# Building a minibinder against the putative nuclease p44 from Clostridia

The binder covers a mixed surface on p44, where strands and a helix present a greasy patch edged with lysines and arginines. Exposed backbone along one target strand gives a binder strand something to pair with. A good partner must therefore bury oily side chains, keep its strand in register and satisfy the polar rim.

No experiments were run; structures and binding effects alike are computational predictions.

Target, putative nuclease p44: MREKVIEQKLRIEVKAKGGLALKFTSPGMAGVPDRIVLTSDGRVYFVELKAPGKHLSPRQVKISCLLEKLGHKVWVIDCLEKVEEFVDEIYSP

Starting minibinder, 82 residues: GDEDDDDDDDDDDDVTITVNGSPETQEELYEEIAKQLRKALKRVMRSKDVSEEEKEELKKNFKKQVKKIFRAIAALIEALLS

Modelled complex:
Amino acid sequence: MREKVIEQKLRIEVKAKGGLALKFTSPGMAGVPDRIVLTSDGRVYFVELKAPGKHLSPRQVKISCLLEKLGHKVWVIDCLEKVEEFVDEIYSP
Amino acid sequence: GDEDDDDDDDDDDDVTITVNGSPETQEELYEEIAKQLRKALKRVMRSKDVSEEEKEELKKNFKKQVKKIFRAIAALIEALLS
Repeated sequence: MREKVIEQKLRIEVKAKGGLALKFTSPGMAGVPDRIVLTSDGRVYFVELKAPGKHLSPRQVKISCLLEKLGHKVWVIDCLEKVEEFVDEIYSP
Repeated sequence: GDEDDDDDDDDDDDVTITVNGSPETQEELYEEIAKQLRKALKRVMRSKDVSEEEKEELKKNFKKQVKKIFRAIAALIEALLS
């Protein structure tokens, strides 16, 4: 399964709930999360997409640690089921 | 070939926040994030898939979300400069 398929499902399901899945790119800053998810009620979530069987690099771990210090969990999503779990979790009343 | 999952019928769904790795000031970082998020909001306002209520909530929460993203990315930059 390609990471692009996982990314597309995330984007579509977040949009269906009225949110936005933004791609984050920072030249010179490797290991940043691939996506920032915004909900319509003002919440912000960081998502790292991985192809199945791939792991976070040391830099991605460092960045995740930093974001968690700021109160932002970094979701690691490596399959379609985890996309569904993420969307269900963040949109759970 | 024309095999691809590039579904181009709805071409307004990927908005990229691009931050130079070393903005000179936090104000420049904040303004870049605000600029990119405004582009995303502009695309949402033209979308037929989003209700008027959701559009209004996104507009209301724009600055709050910019600030949250800014704080996270500012801290990332500080860690990477170390």

In the starting model, the binder's V15, I17 and V19 run beside target residues L22 to S26, pairing backbone to backbone. Helix 3 of the binder does most of the remaining work. Its N61 and Q65 hydrogen-bond to target backbone around S40 and R43, I69 packs on I36 and V44, and L76 sits among M29, I63, L66 and L67. This design was the first baseline.

## Round 1: I17->F/L58->I/R71->E

I17, in the binder's strand, packed on target L22 and F24 and paired with the backbone of K23 and T25. L58, on helix 3, lay against S40, while R71 had no steady target contact. The triple mutant is predicted to bind far worse, and the baseline was kept. The model no longer placed the complex reliably, so there are no new contacts to interpret. The larger ring of F17 may have crowded the strand, but the three changes were not separated.

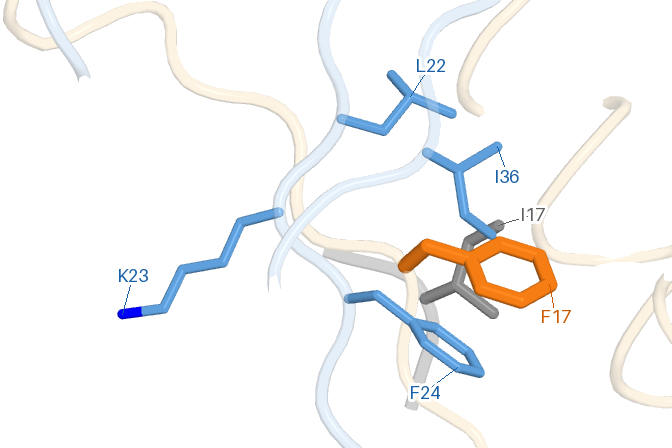
Close-up of I17->F with target residues L22, K23, F24 and I36; the old side chain is gray, the new one orange and the target blue. Here and below, any dashes link polar atoms that lie close in one sampled model; the discussion ignores those that don't recur across predictions.

## Round 2: S47->N/L76->Q

S47, in a loop, only grazed target K15. L76, near the end of helix 3, was buried against M29, I63, L66 and L67. By the score the double mutant is far inferior, so the baseline stood. Again no trustworthy pose emerged. The likelier culprit is Q76, which puts a polar group where the target offers only oily side chains, though S47->N was not tested alone.

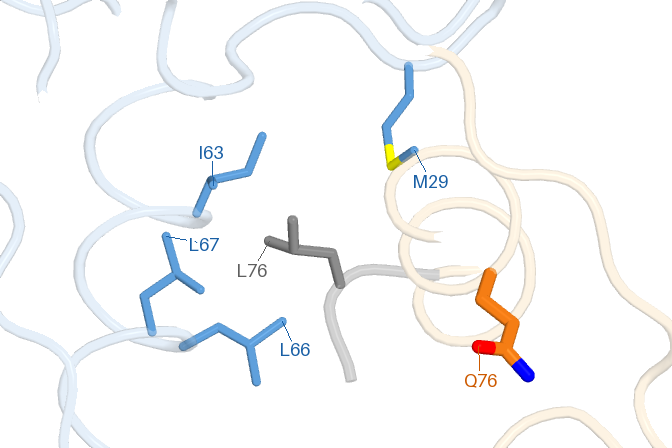
Close-up of L76->Q, laid onto the earlier design's pose, with target residues M29, I63, L66 and L67.

## Round 3: D5->S/E57->H

D5 sat away from the target, and E57, on helix 3, packed on S40. With both mutations the modelled interaction was essentially unchanged, and the baseline was not replaced. H57 still packed on S40, and S5 still touched nothing steadily. Similar contacts before and after fit the flat result.

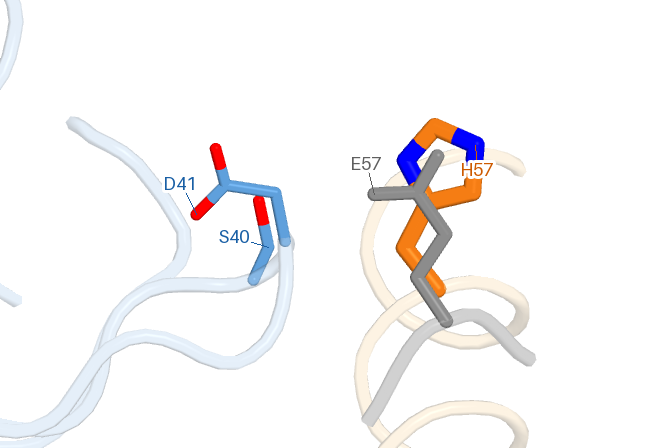
Close-up of E57->H with target residues S40 and D41.

## Round 4: D12->L/K68->T

D12, in the loop before the strand, formed a salt bridge with target K15. K68, on helix 3, packed on V44 and hydrogen-bonded to the backbone of G42. Despite what these two residues had to lose, the pair is predicted to bind better, and both mutations entered the baseline. L12 now brushed K15 and L20, and T68 kept its packing on V44. Elsewhere, binder D14 no longer sat near the like charge of target E7, and T18 gained a hydrogen bond to T25. Relief of that repulsion may have helped, but the contributions of the two mutations cannot be divided.

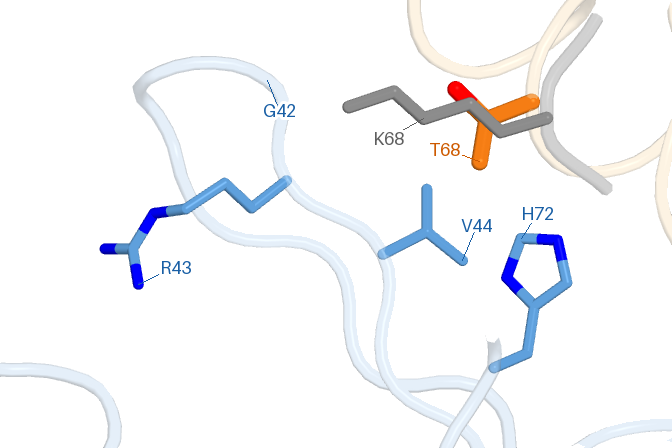
Close-up of K68->T with target residues G42, R43, V44 and H72.

## Round 5: A72->R

A72 is a small residue on helix 3 that packed on target F46 and H72. Replacing it with arginine is predicted to weaken binding greatly, so the baseline remained as it was. The model lost a dependable pose. A long, charged side chain probably cannot take the place of a methyl group against these two rings.

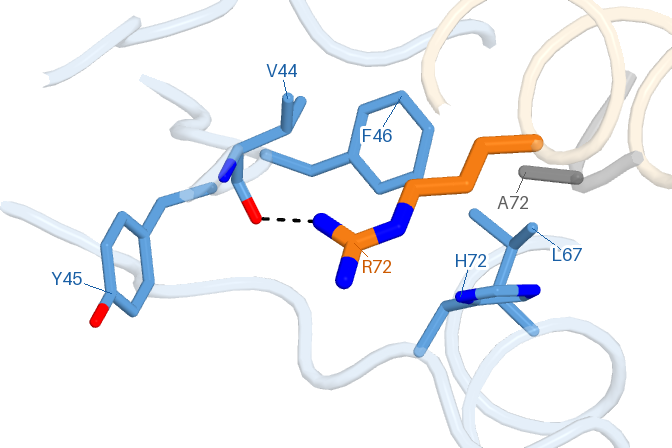
Close-up of A72->R with target residues V44, Y45, F46, L67 and H72.

## Round 6: L37->V

L37, on helix 2, had packed on target L38 in the starting model but made no steady contact in the current baseline. The modelled interaction got weaker with valine, and leucine was retained. V37 lightly touched L38, while binder G21, far along the chain, lost its backbone pairing with P27. The local contacts do not explain the drop.

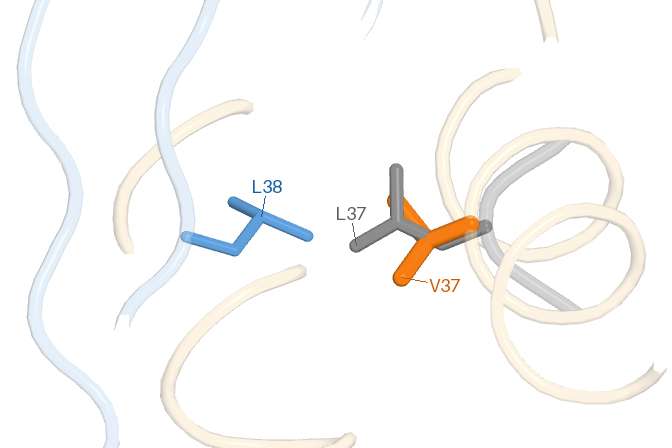
Close-up of L37->V with target residue L38.

## Round 7: L12->I/D49->Q

L12 grazed K15 and L20, and D49, in the loop before helix 3, packed on K15 and formed a salt bridge with it. The double mutant scored on a par with the baseline, which did not change. I12 packed more firmly on both residues, and Q49 replaced the salt bridge with a hydrogen bond to K15. Binder D13 also picked up a salt bridge to that lysine, which may have offset the charge lost at position 49.

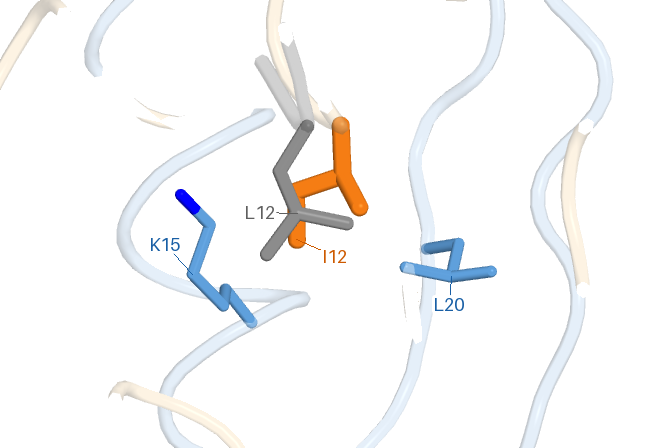
Close-up of L12->I with target residues K15 and L20.

## Round 8: I17->L/V19->P

Both positions lie in the binder's strand. I17 had the contacts described in round 1; V19 packed on F24, paired with the backbone of T25 and hydrogen-bonded to S26 through its own backbone. This double mutant is predicted to bind more weakly and was not carried forward. L17 preserved every listed contact, but P19 lost its hydrogen bonds and merely skimmed F24, T25 and S26. Proline lacks the backbone N-H that strand pairing uses, so V19->P is the probable cause, although it was not tested alone.

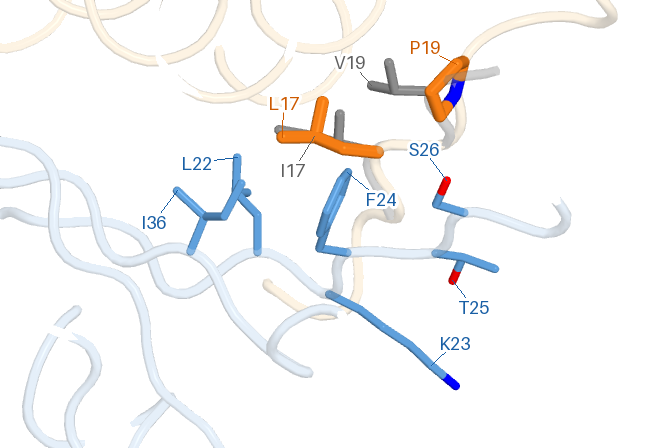
Close-up of I17->L/V19->P with target residues L22, K23, F24, T25, S26 and I36.

## Round 9: L58->H

L58 packed on S40, close to the polar loop around G18. Histidine here is superior by the score, and H58 joined the baseline. It still packed on S40, and its side chain now hydrogen-bonded to the backbone of G18. A few contacts faded elsewhere, including A72 on H72. A side chain that can both pack and hydrogen-bond seems better suited to this polar stretch than a purely oily one.

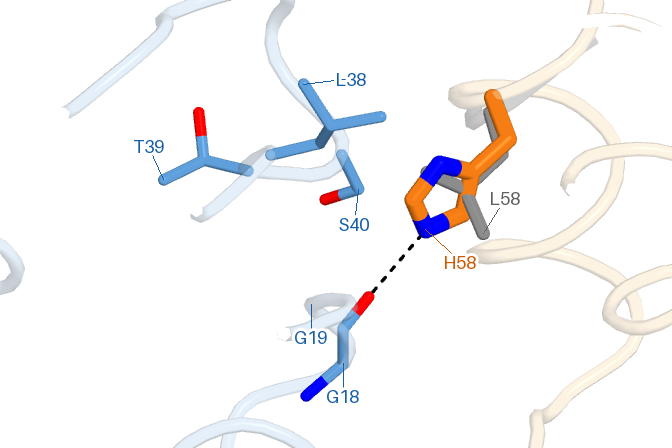
Close-up of L58->H with target residues G18, G19, L38, T39 and S40.

## Round 10: S22->N/I73->M/A75->G

S22, in the loop after the strand, grazed P27 and G28. On helix 3, I73 packed on F24 and A75 on L70. The triple mutant is predicted to bind more tightly, and all three changes were carried forward. M73 reached M29 as well as F24, N22 behaved much like serine, and G75 kept only a light touch on L70. The extra oily contact from M73 is a plausible source of the gain, but the mutations were never separated.

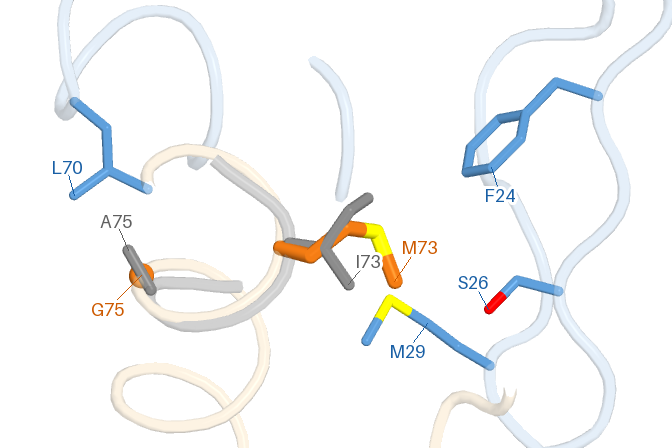
Close-up of I73->M/A75->G with target residues F24, S26, M29 and L70.

## Round 11: N22->R/L80->V

N22 skimmed P27 and G28, while L80, near the end of helix 3, packed on M29, K62, I63 and L66. Together the changes left predicted binding about level, and the baseline carried on. R22 packed on G28, whereas the shorter V80 made only light contact with R59, I63 and L66. A gain at one site may have balanced a loss at the other.

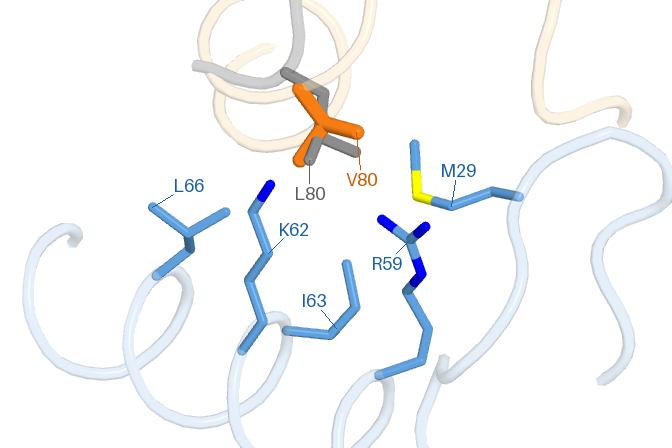
Close-up of L80->V with target residues M29, R59, K62, I63 and L66.

## Round 12: T16->A/M73->Y

T16, beside the strand, packed on K23, and M73 packed on F24 and M29. The pair is inferior by the score, so neither mutation was kept. Yet A16 still packed on K23, and Y73 held both of its predecessor's contacts while adding packing and a hydrogen bond to S26. Binder D14 lost its salt bridge with R35, which may have contributed; the local contacts alone would not have foretold the decline.

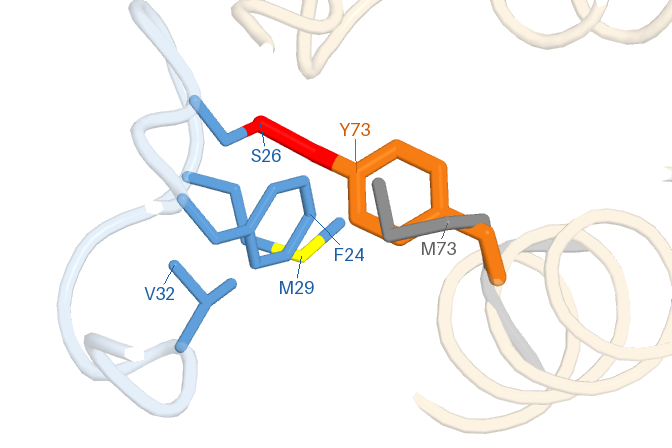
Close-up of M73->Y with target residues F24, S26, M29 and V32.

## Round 13: D49->S

D49 packed on K15 and held a salt bridge with it. Exchanging it for serine made no real difference to the predicted binding, and aspartate stayed. S49 only brushed K15. This salt bridge, at the rim of the interface, appears to add little by itself.

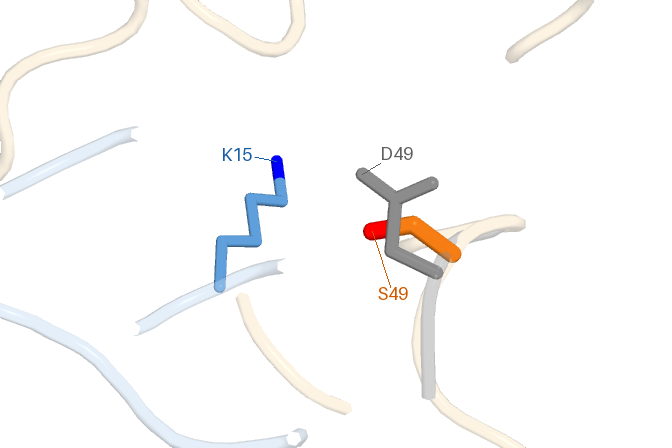
Close-up of D49->S with target residue K15.

## Round 14: E54->Y

E54, early in helix 3, packed on S40. The tyrosine variant came out even with the baseline, which was left alone. Y54 turned to K17 and G18 instead, and L12 gained packing on K15, while D14 and V50 lost contacts with R11 and G18. The exchange of contacts fits a neutral result.

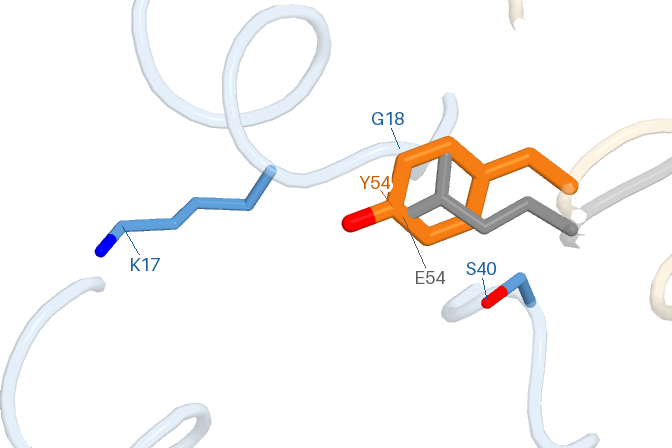
Close-up of E54->Y with target residues K17, G18 and S40.

## Round 15: L76->F

L76 still filled the pocket formed by M29, I63, L66 and L67. Phenylalanine in its place is predicted to bind far worse, and leucine was kept. F76 packed on M29, I63 and L66 but lost L67. The pocket is oily enough for an aromatic ring, so size or shape is the more likely problem.

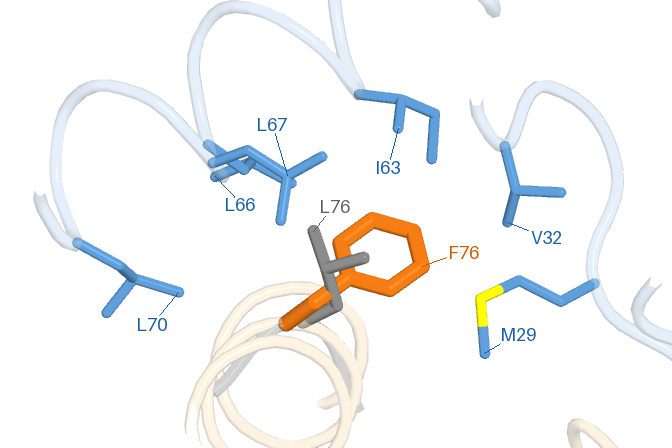
Close-up of L76->F with target residues M29, V32, I63, L66, L67 and L70.

## Round 16: N20->P/V50->I

N20, in the loop after the strand, brushed S26 and P27. V50, in the loop before helix 3, packed on G18. The modelled interaction became stronger with both changes, and they were taken into the baseline. P20 touched the same residues as before, while I50 reached K15 in addition to G18. Its larger oily surface may have helped, though V15 lost its backbone pairing with K23 and the two mutations were not tested apart.

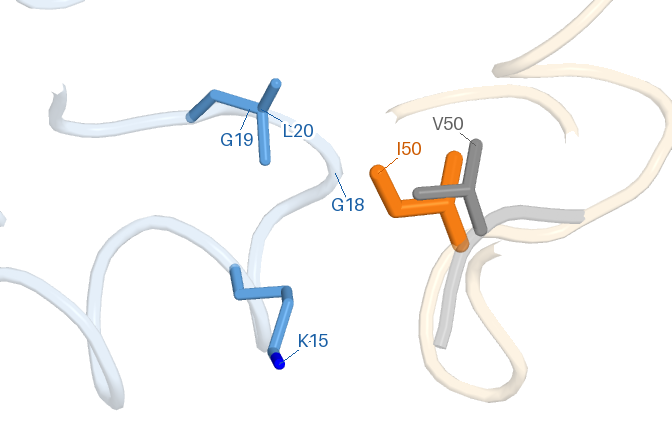
Close-up of V50->I with target residues K15, G18, G19 and L20.

## The final design

The round 16 design was the best overall, and it is predicted to bind far better than the starting minibinder. It carries D12->L, N20->P, S22->N, V50->I, L58->H, K68->T, I73->M and A75->G.

Final design: GDEDDDDDDDDLDDVTITVPGNPETQEELYEEIAKQLRKALKRVMRSKDISEEEKEEHKKNFKKQVKTIFRAMAGLIEALLS

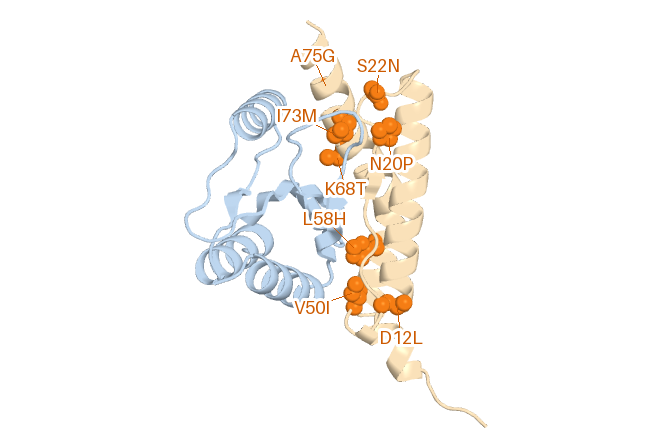
The whole final complex, with the target pale blue, the binder pale orange and the side chains that differ from the start shown as orange spheres.

## What this target wants from a binder

The predictions favor a binder strand that pairs with K23 and T25 while turning oily side chains toward L22 and F24. I17 and V19 fill that role. Proline at 19 is best avoided, and phenylalanine at 17 is suspect, though both were tested only in combinations.

On helix 3, position 76 calls for leucine: phenylalanine alone was strongly unfavorable, and glutamine failed in a pair. Position 72 should stay small, since arginine was very poorly tolerated. At 73, methionine appeared in an improved combination and tyrosine in a weaker one, so a flexible oily side chain is a reasonable but unproven choice.

Near G18 and S40, histidine at 58 has the clearest support, because it improved the prediction on its own. Around K15, an acidic residue at 49 looks optional, while oily residues at 12 and 50 came with gains in mixed changes. Leucine at 37 is worth keeping even though its contacts do not say why. N61, Q65 and I69 hold central contacts but were never varied, so their importance is inferred from the model alone.